# Minibinder variants against a TlpA family protein

The target is a TlpA family protein disulfide reductase from Gammaproteobacteria.

Target sequence: MNQLLRTVSYIFISYLIVISFSLQAYETAKPWQLKTQDGQLISLAQYKNKPVILHFWATWCPYCKKIQPTLVELQKKYQEQGVELISISFKEDEGTLPQDEINSRGYSFITAVMGEEVAELYDVRGTPTTFFINRKHEIIFKTSSSNKADPRLELALKEIIKI

Starting binder: MYIYVKSKNSKLLEALVDALKAMGEDPADTRTADKEDGYYILELEFELEDDLDAHREIIENWVKDNGLEDKIEVEVER

Co-folded model of the target and the binder:
């Protein structure tokens, strides 16, 4: 009798916990508009209905250098599902050319520049900080991980490509 | 808990990061970089005090072994 009542109680508690997690709402990614290095306008709205990896970085950041190959590989792996990798450079030294640096590292993803106000808007202090944003432009995962083996990165990608 | 590693020279911090990786000594739970008041700052977050203490000793020894005590500051926040 007591064992059966405890087992039923645990099952009921587990259902209540699952229901609570299912009711959690994701934060909407705040809109922004910045310029690229060559003066073109880029905004989050341009990626409507696409899953987005939004990567905040700086050219002087050694941990950004460590994680960028992984972000590029992940975007490439899920390219057919429409995943876009875009970045925002901020807190650069004067005269820095962040898009040239991306290109010189062998990558082709776009970086906006002078992103200090957008970094503040997204509550980003240090780099790297990477947001995984679904097709509805909800933030599914925010991480400052620079560990290329972090399993949460690909798990977040699998979540944002749904629908 | 944090270790902060500060320098006015970002190349020294890059060299430290490369050295730690080459030693296989990178136990920080989260690793970020920041720039404030003319300093480049590595921010190494630790959940366990023993991991922080071990990693701090490795960093301080590297700084000392390379004669960089005047160029790299190590600070601990518990």
């Amino acid at each position: 009798m007591n064992q059966l009542l405890r087992t039923v109680s645990y099952i009921f508690i587990s259902y209540l916990i699952v229901i609570s997690f299912s009711l959690q709402a994701y934060e909407t990614a705040k809109p922004w508009q910045l310029k690229t290095q060559d003066g073109q306008l880029i905004s989050l709205a341009q990626y409507k209905n696409k899953p987005v990896i939004l990567h905040f970085w700086a050219t002087w950041c050694p941990y950004c250098k460590k994680i960028q190959p992984t972000l590029v590989e992940l975007q490439k792996k899920y390219q057919e599902q429409g995943v876009e990798l875009i970045s925002i450079s901020f807190k650069e030294d004067e005269g820095t050319l962040p898009q040239d640096e991306i290109n010189s590292r062998g990558y082709s993803f776009i970086t906006a520049v002078m992103g200090e106000e957008v970094a503040e808007l997204y509550d980003v202090r240090g780099t790297p900080t990477t947001f995984f944003i679904n097709r509805k432009h909800e933030i599914i995962f925010k991480t400052s991980s620079s560990n290329k083996a972090d399993p949460r990165l690909e798990l977040a990608l699998k979540e944002i490509i749904k629908i | 808990m944090y270790i902060y590693v500060k320098s006015k020279n970002s190349k020294l911090l890059e060299a430290l990061v490369d050295a730690l990786k080459a030693m296989g000594e990178d136990p920080a739970d989260t690793r970020t970089a920041d720039k404030e008041d003319g300093y480049y700052i590595l921010e190494l977050e630790f959940e366990l005090e023993d991991d922080l203490d071990a990693h701090r000793e490795i960093i301080e020894n590297w700084v000392k072994d390379n004669g960089l005590e005047d160029k790299i500051e190590v600070e601990v926040e518990r």

All structures and outcomes here are predicted by computation, and none has been measured.

1. What does L42K do to the starting binder? It ranks far worse, so the start remains the current lead. L42, on the binder's third strand, rests against the target's P62 and Y63, and with lysine there the binder cannot be placed reliably. Burying a charge against these rings is the likely cost.

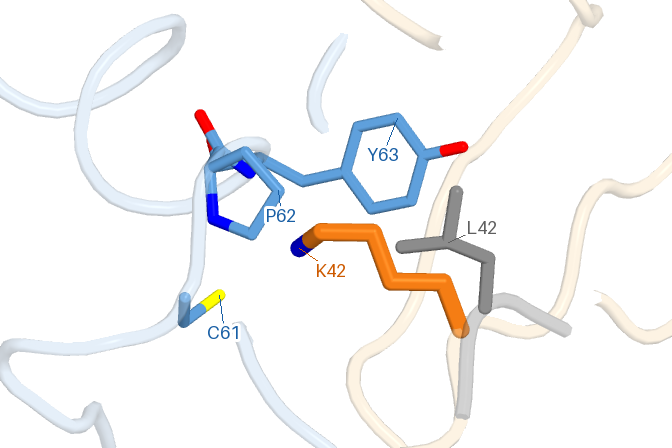
L42K is overlaid on the earlier design's pose, with the old side chain gray, the new one orange and target residues C61, P62 and Y63 blue. These views use one predicted model apiece and draw its polar contacts as dashes; the description keeps to bonds found in a majority of the models.

2. How does A15G/P27S fare? The pair ranks better and becomes the current lead. Position 15, in the first helix, has no lasting target contact before or after. Neither does the loop residue P27, but S27 hydrogen bonds through its backbone to the target's N147. The binder's R31 gains a backbone bond to target S146, while its L44 leaves target Y63. Removing proline may let the loop adjust, though neither change is tested alone.

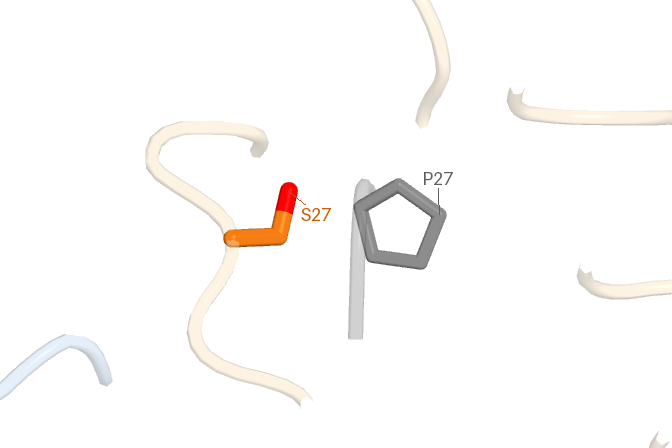
P27S is shown with no target residue near enough to draw.

3. What happens with D34T/H55L? The design ranks higher, and both changes are kept. On the second strand, D34's salt bridge to the target's K91 gives way to hydrogen bonds from T34 to that lysine and to the backbone of target R125. The binder's K35 adds a backbone bond to target K91, and its R31 loses the one to target S146. Position 55, in the second helix, stays off the interface, but this round cannot divide the credit.

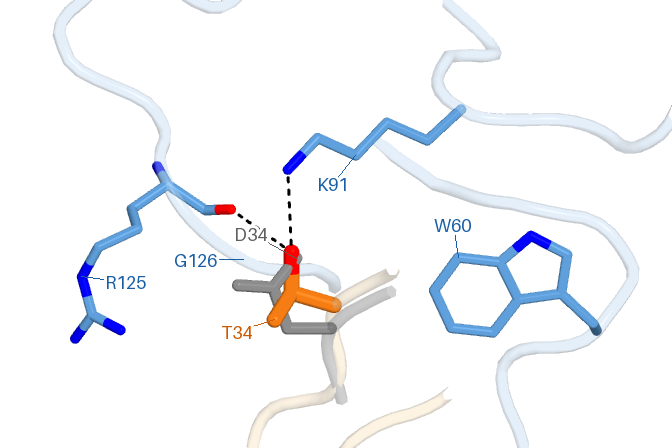
D34T appears beside target residues W60, K91, R125 and G126.

4. Where does S10Y/A33Y rank? It falls far below the current lead, with no dependable placement on the target. S10, in the first helix, only grazes the target's W60, whereas A33, on the second strand, sits against it and pairs backbone to backbone with target T127. Tyrosine may be too large for so close an approach, although either change could be responsible.

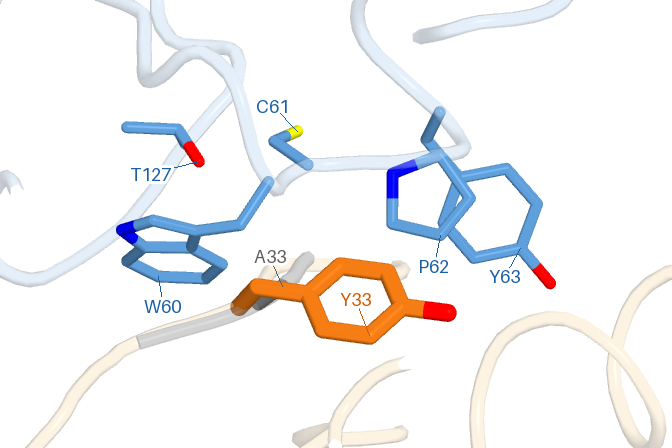
A33Y is drawn with target residues W60, C61, P62, Y63 and T127.

5. What is the effect of S10R/R31L? This variant underperforms badly in silico and is dropped. In the current lead, R31 on the second strand lies against the target's Y63. Leucine may fit that ring less well, or arginine at position 10 may crowd target W60. No reliable complex is predicted, so there are no new contacts to distinguish these ideas.

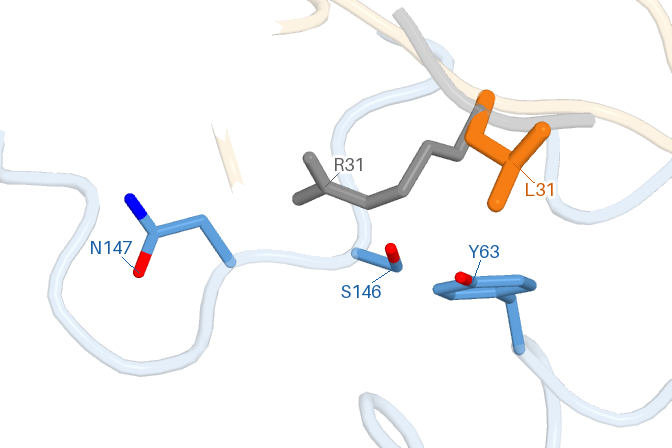
R31L is shown with target residues Y63, S146 and N147.

6. How does T34S/L42Y compare with the current lead? It ranks much lower. S34 loses threonine's hydrogen bonds to the target's K91 and R125. Y42 contacts target P62 and Y63, but V17, in the binder's first helix, loses touch with both. The larger ring may displace the helix, though the lost bonds could also matter.

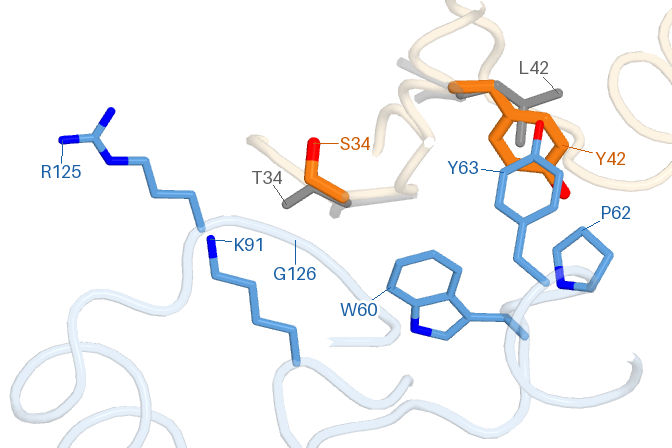
T34S/L42Y appears with target residues W60, P62, Y63, K91, R125 and G126.

7. What comes of A33M/Y40H? The result ranks far worse and is set aside. M33 keeps the backbone pairing with the target's T127 and reaches beyond W60 to target C61 and P62. On the third strand, H40 still meets target W60 but lacks tyrosine's hydrogen bond to target D93. That loss, or crowding by methionine, may outweigh the added contact.

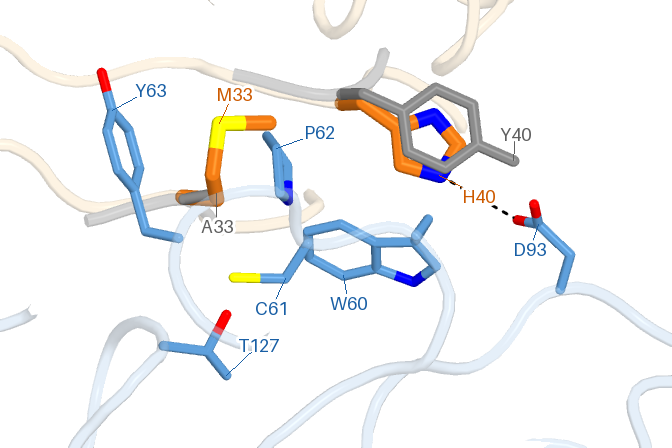
A33M/Y40H is drawn with target residues W60, C61, P62, Y63, D93 and T127.

8. Does T32I/L44A move the ranking? It ranks about the same, and the current lead stands. On the second strand, I32 keeps threonine's contact with the target's G126 but not T127, while A44, on the third, gives up a faint touch on target Y63. The binder's T34 loses its hydrogen bonds, and its D29 gains a salt bridge to target R152. Gains and losses may roughly cancel.

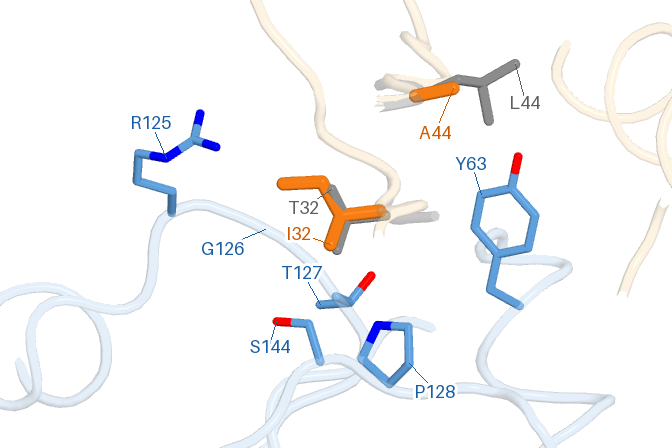
T32I/L44A is shown with target residues Y63, R125, G126, T127, P128 and S144.

9. What about T32D/A33T? In silico it underperforms by a wide margin and is discarded. D32 trades packing against the target's T127 for a hydrogen bond to its backbone, and T33 preserves the backbone pairing. Further along, T34 loses its bond to target R125, and K35 parts from target K91. The new charge or the branched side chain may shift the strand.

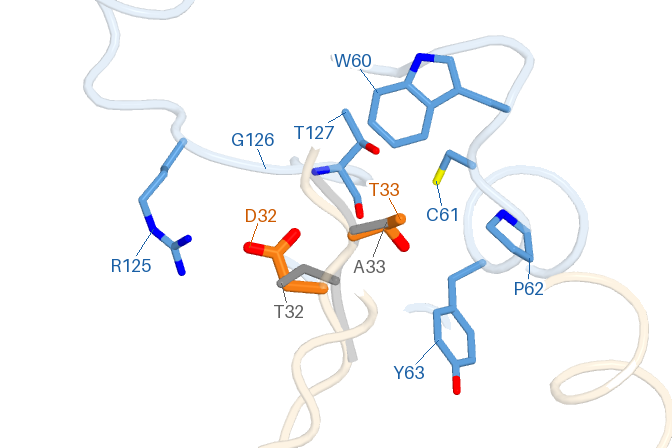
T32D/A33T appears with target residues W60, C61, P62, Y63, R125, G126 and T127.

10. How does K35Y perform? It ranks far lower than the current lead. K35, on the second strand, lies against the target's W60 and K91, bonds to K91 through its backbone and forms a salt bridge with target D93. Tyrosine retains only the W60 contact. Lysine probably suits this spot because it combines a flexible hydrocarbon stem with a positive tip.

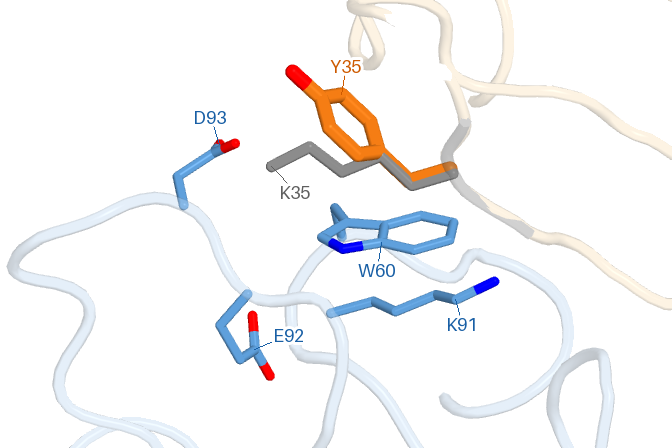
K35Y is drawn with target residues W60, K91, E92 and D93.

11. What does Y2W/Y40N bring? It ranks much worse, and neither change is kept. W2, on the first strand, brushes the target's R125, where Y2 has no stable contact. N40 loses the hydrogen bond to target D93 and hardly reaches target W60, which also loses the binder's A33. Asparagine seems too short to stand in for tyrosine, though this round does not isolate it.

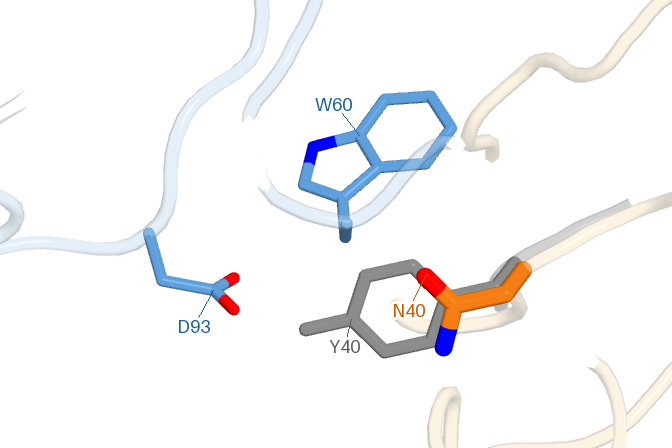
Y40N is shown with target residues W60 and D93.

12. Where does Y40F/L42F land? It ranks far below the current lead. F40 stays against the target's W60 but has no hydroxyl to offer target D93. F42 meets target W60 and P62 instead of Y63, and the binder's V17 also leaves Y63. Both the missing hydroxyl and the extra bulk are plausible causes.

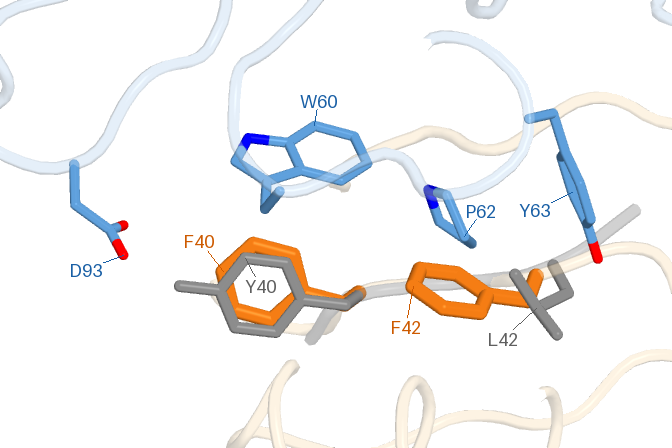
Y40F/L42F appears with target residues W60, P62, Y63 and D93.

13. What does K21E do? It outperforms the current lead in silico and takes its place. K21, in the first helix, just reaches the target's K66, putting like charges near each other. E21 settles against that lysine and forms a salt bridge, so the gain probably comes from turning repulsion into attraction.

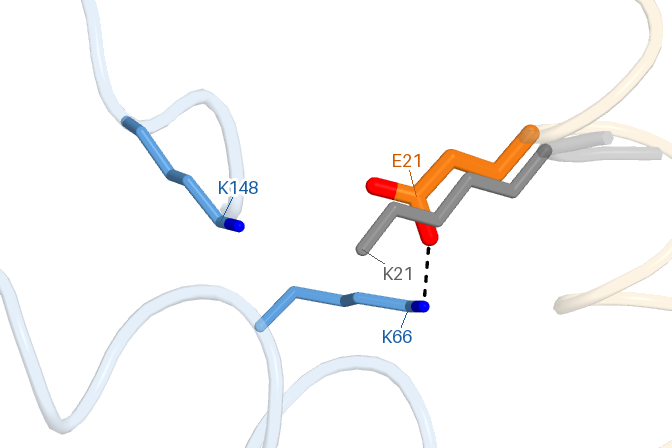
K21E is drawn with target residues K66 and K148.

14. How does R31M/K35F fare? The pair ranks worse and is not carried forward. M31 keeps arginine's contact with the target's Y63. F35 holds on to target W60 and the backbone bond to target K91, but loses the salt bridge with target D93, as in round 10. The binder's D18 also loses its bridge to target K66. These missing charge pairs may explain the drop.

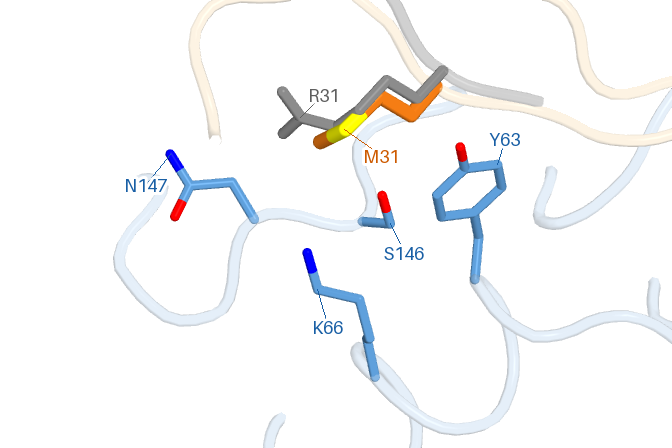
R31M is shown with target residues Y63, K66, S146 and N147.

15. What follows from T34D, which restores the starting residue? It ranks about level, so the current lead keeps T34. A salt bridge to the target's K91 replaces the hydrogen bonds to target K91 and R125, and the binder's A33 leaves target W60. The two arrangements seem comparable here, which cautions against crediting round 3 to threonine alone.

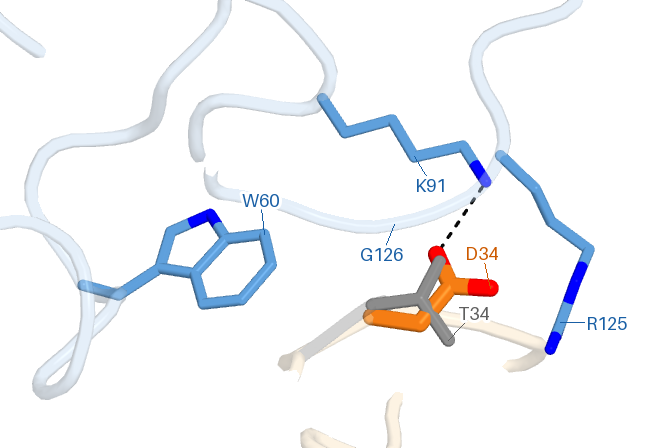
T34D appears with target residues W60, K91, R125 and G126.

The best design overall comes from round 13, carries A15G/K21E/P27S/D34T/H55L, and ranks far better than the start.

Final binder: MYIYVKSKNSKLLEGLVDALEAMGEDSADTRTATKEDGYYILELEFELEDDLDALREIIENWVKDNGLEDKIEVEVER

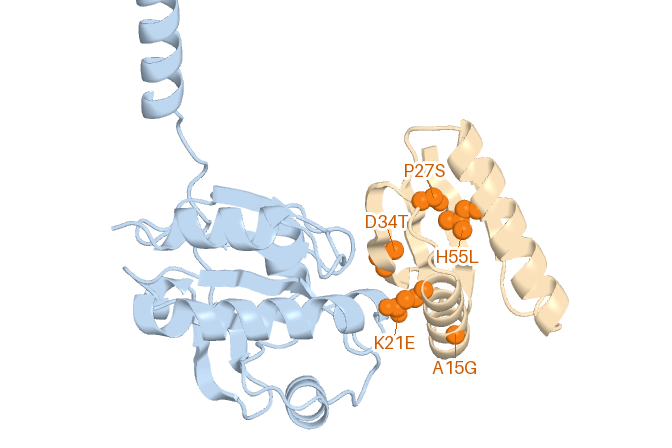
The whole final complex is shown with the target pale blue, the binder pale orange and the side chains that differ from the start as orange spheres.

Against this target, the predictions favor a binder whose second strand pairs with the backbone of the target's T127 while nearby side chains cover target W60, P62 and Y63. On the binder, that means a small alanine at 33 and aliphatic side chains at 17 and 42, with R31 lying against target Y63.

Around this core, the predictions favor complementary charges and hydrogen bonds. The binder's acidic E14, D18 and E21 face the target's K65 and K66. Its K35 and Y40 each touch target W60 while engaging target D93, and either threonine or aspartate at 34 can meet target K91.

The clearest things to avoid in the binder are lysine at 21 or 42 and tyrosine at 35, each judged from a single change. Larger residues at 33, aromatic rings at 42 and replacements for Y40 also look unfavorable for predicted binding, although that evidence comes only from paired changes.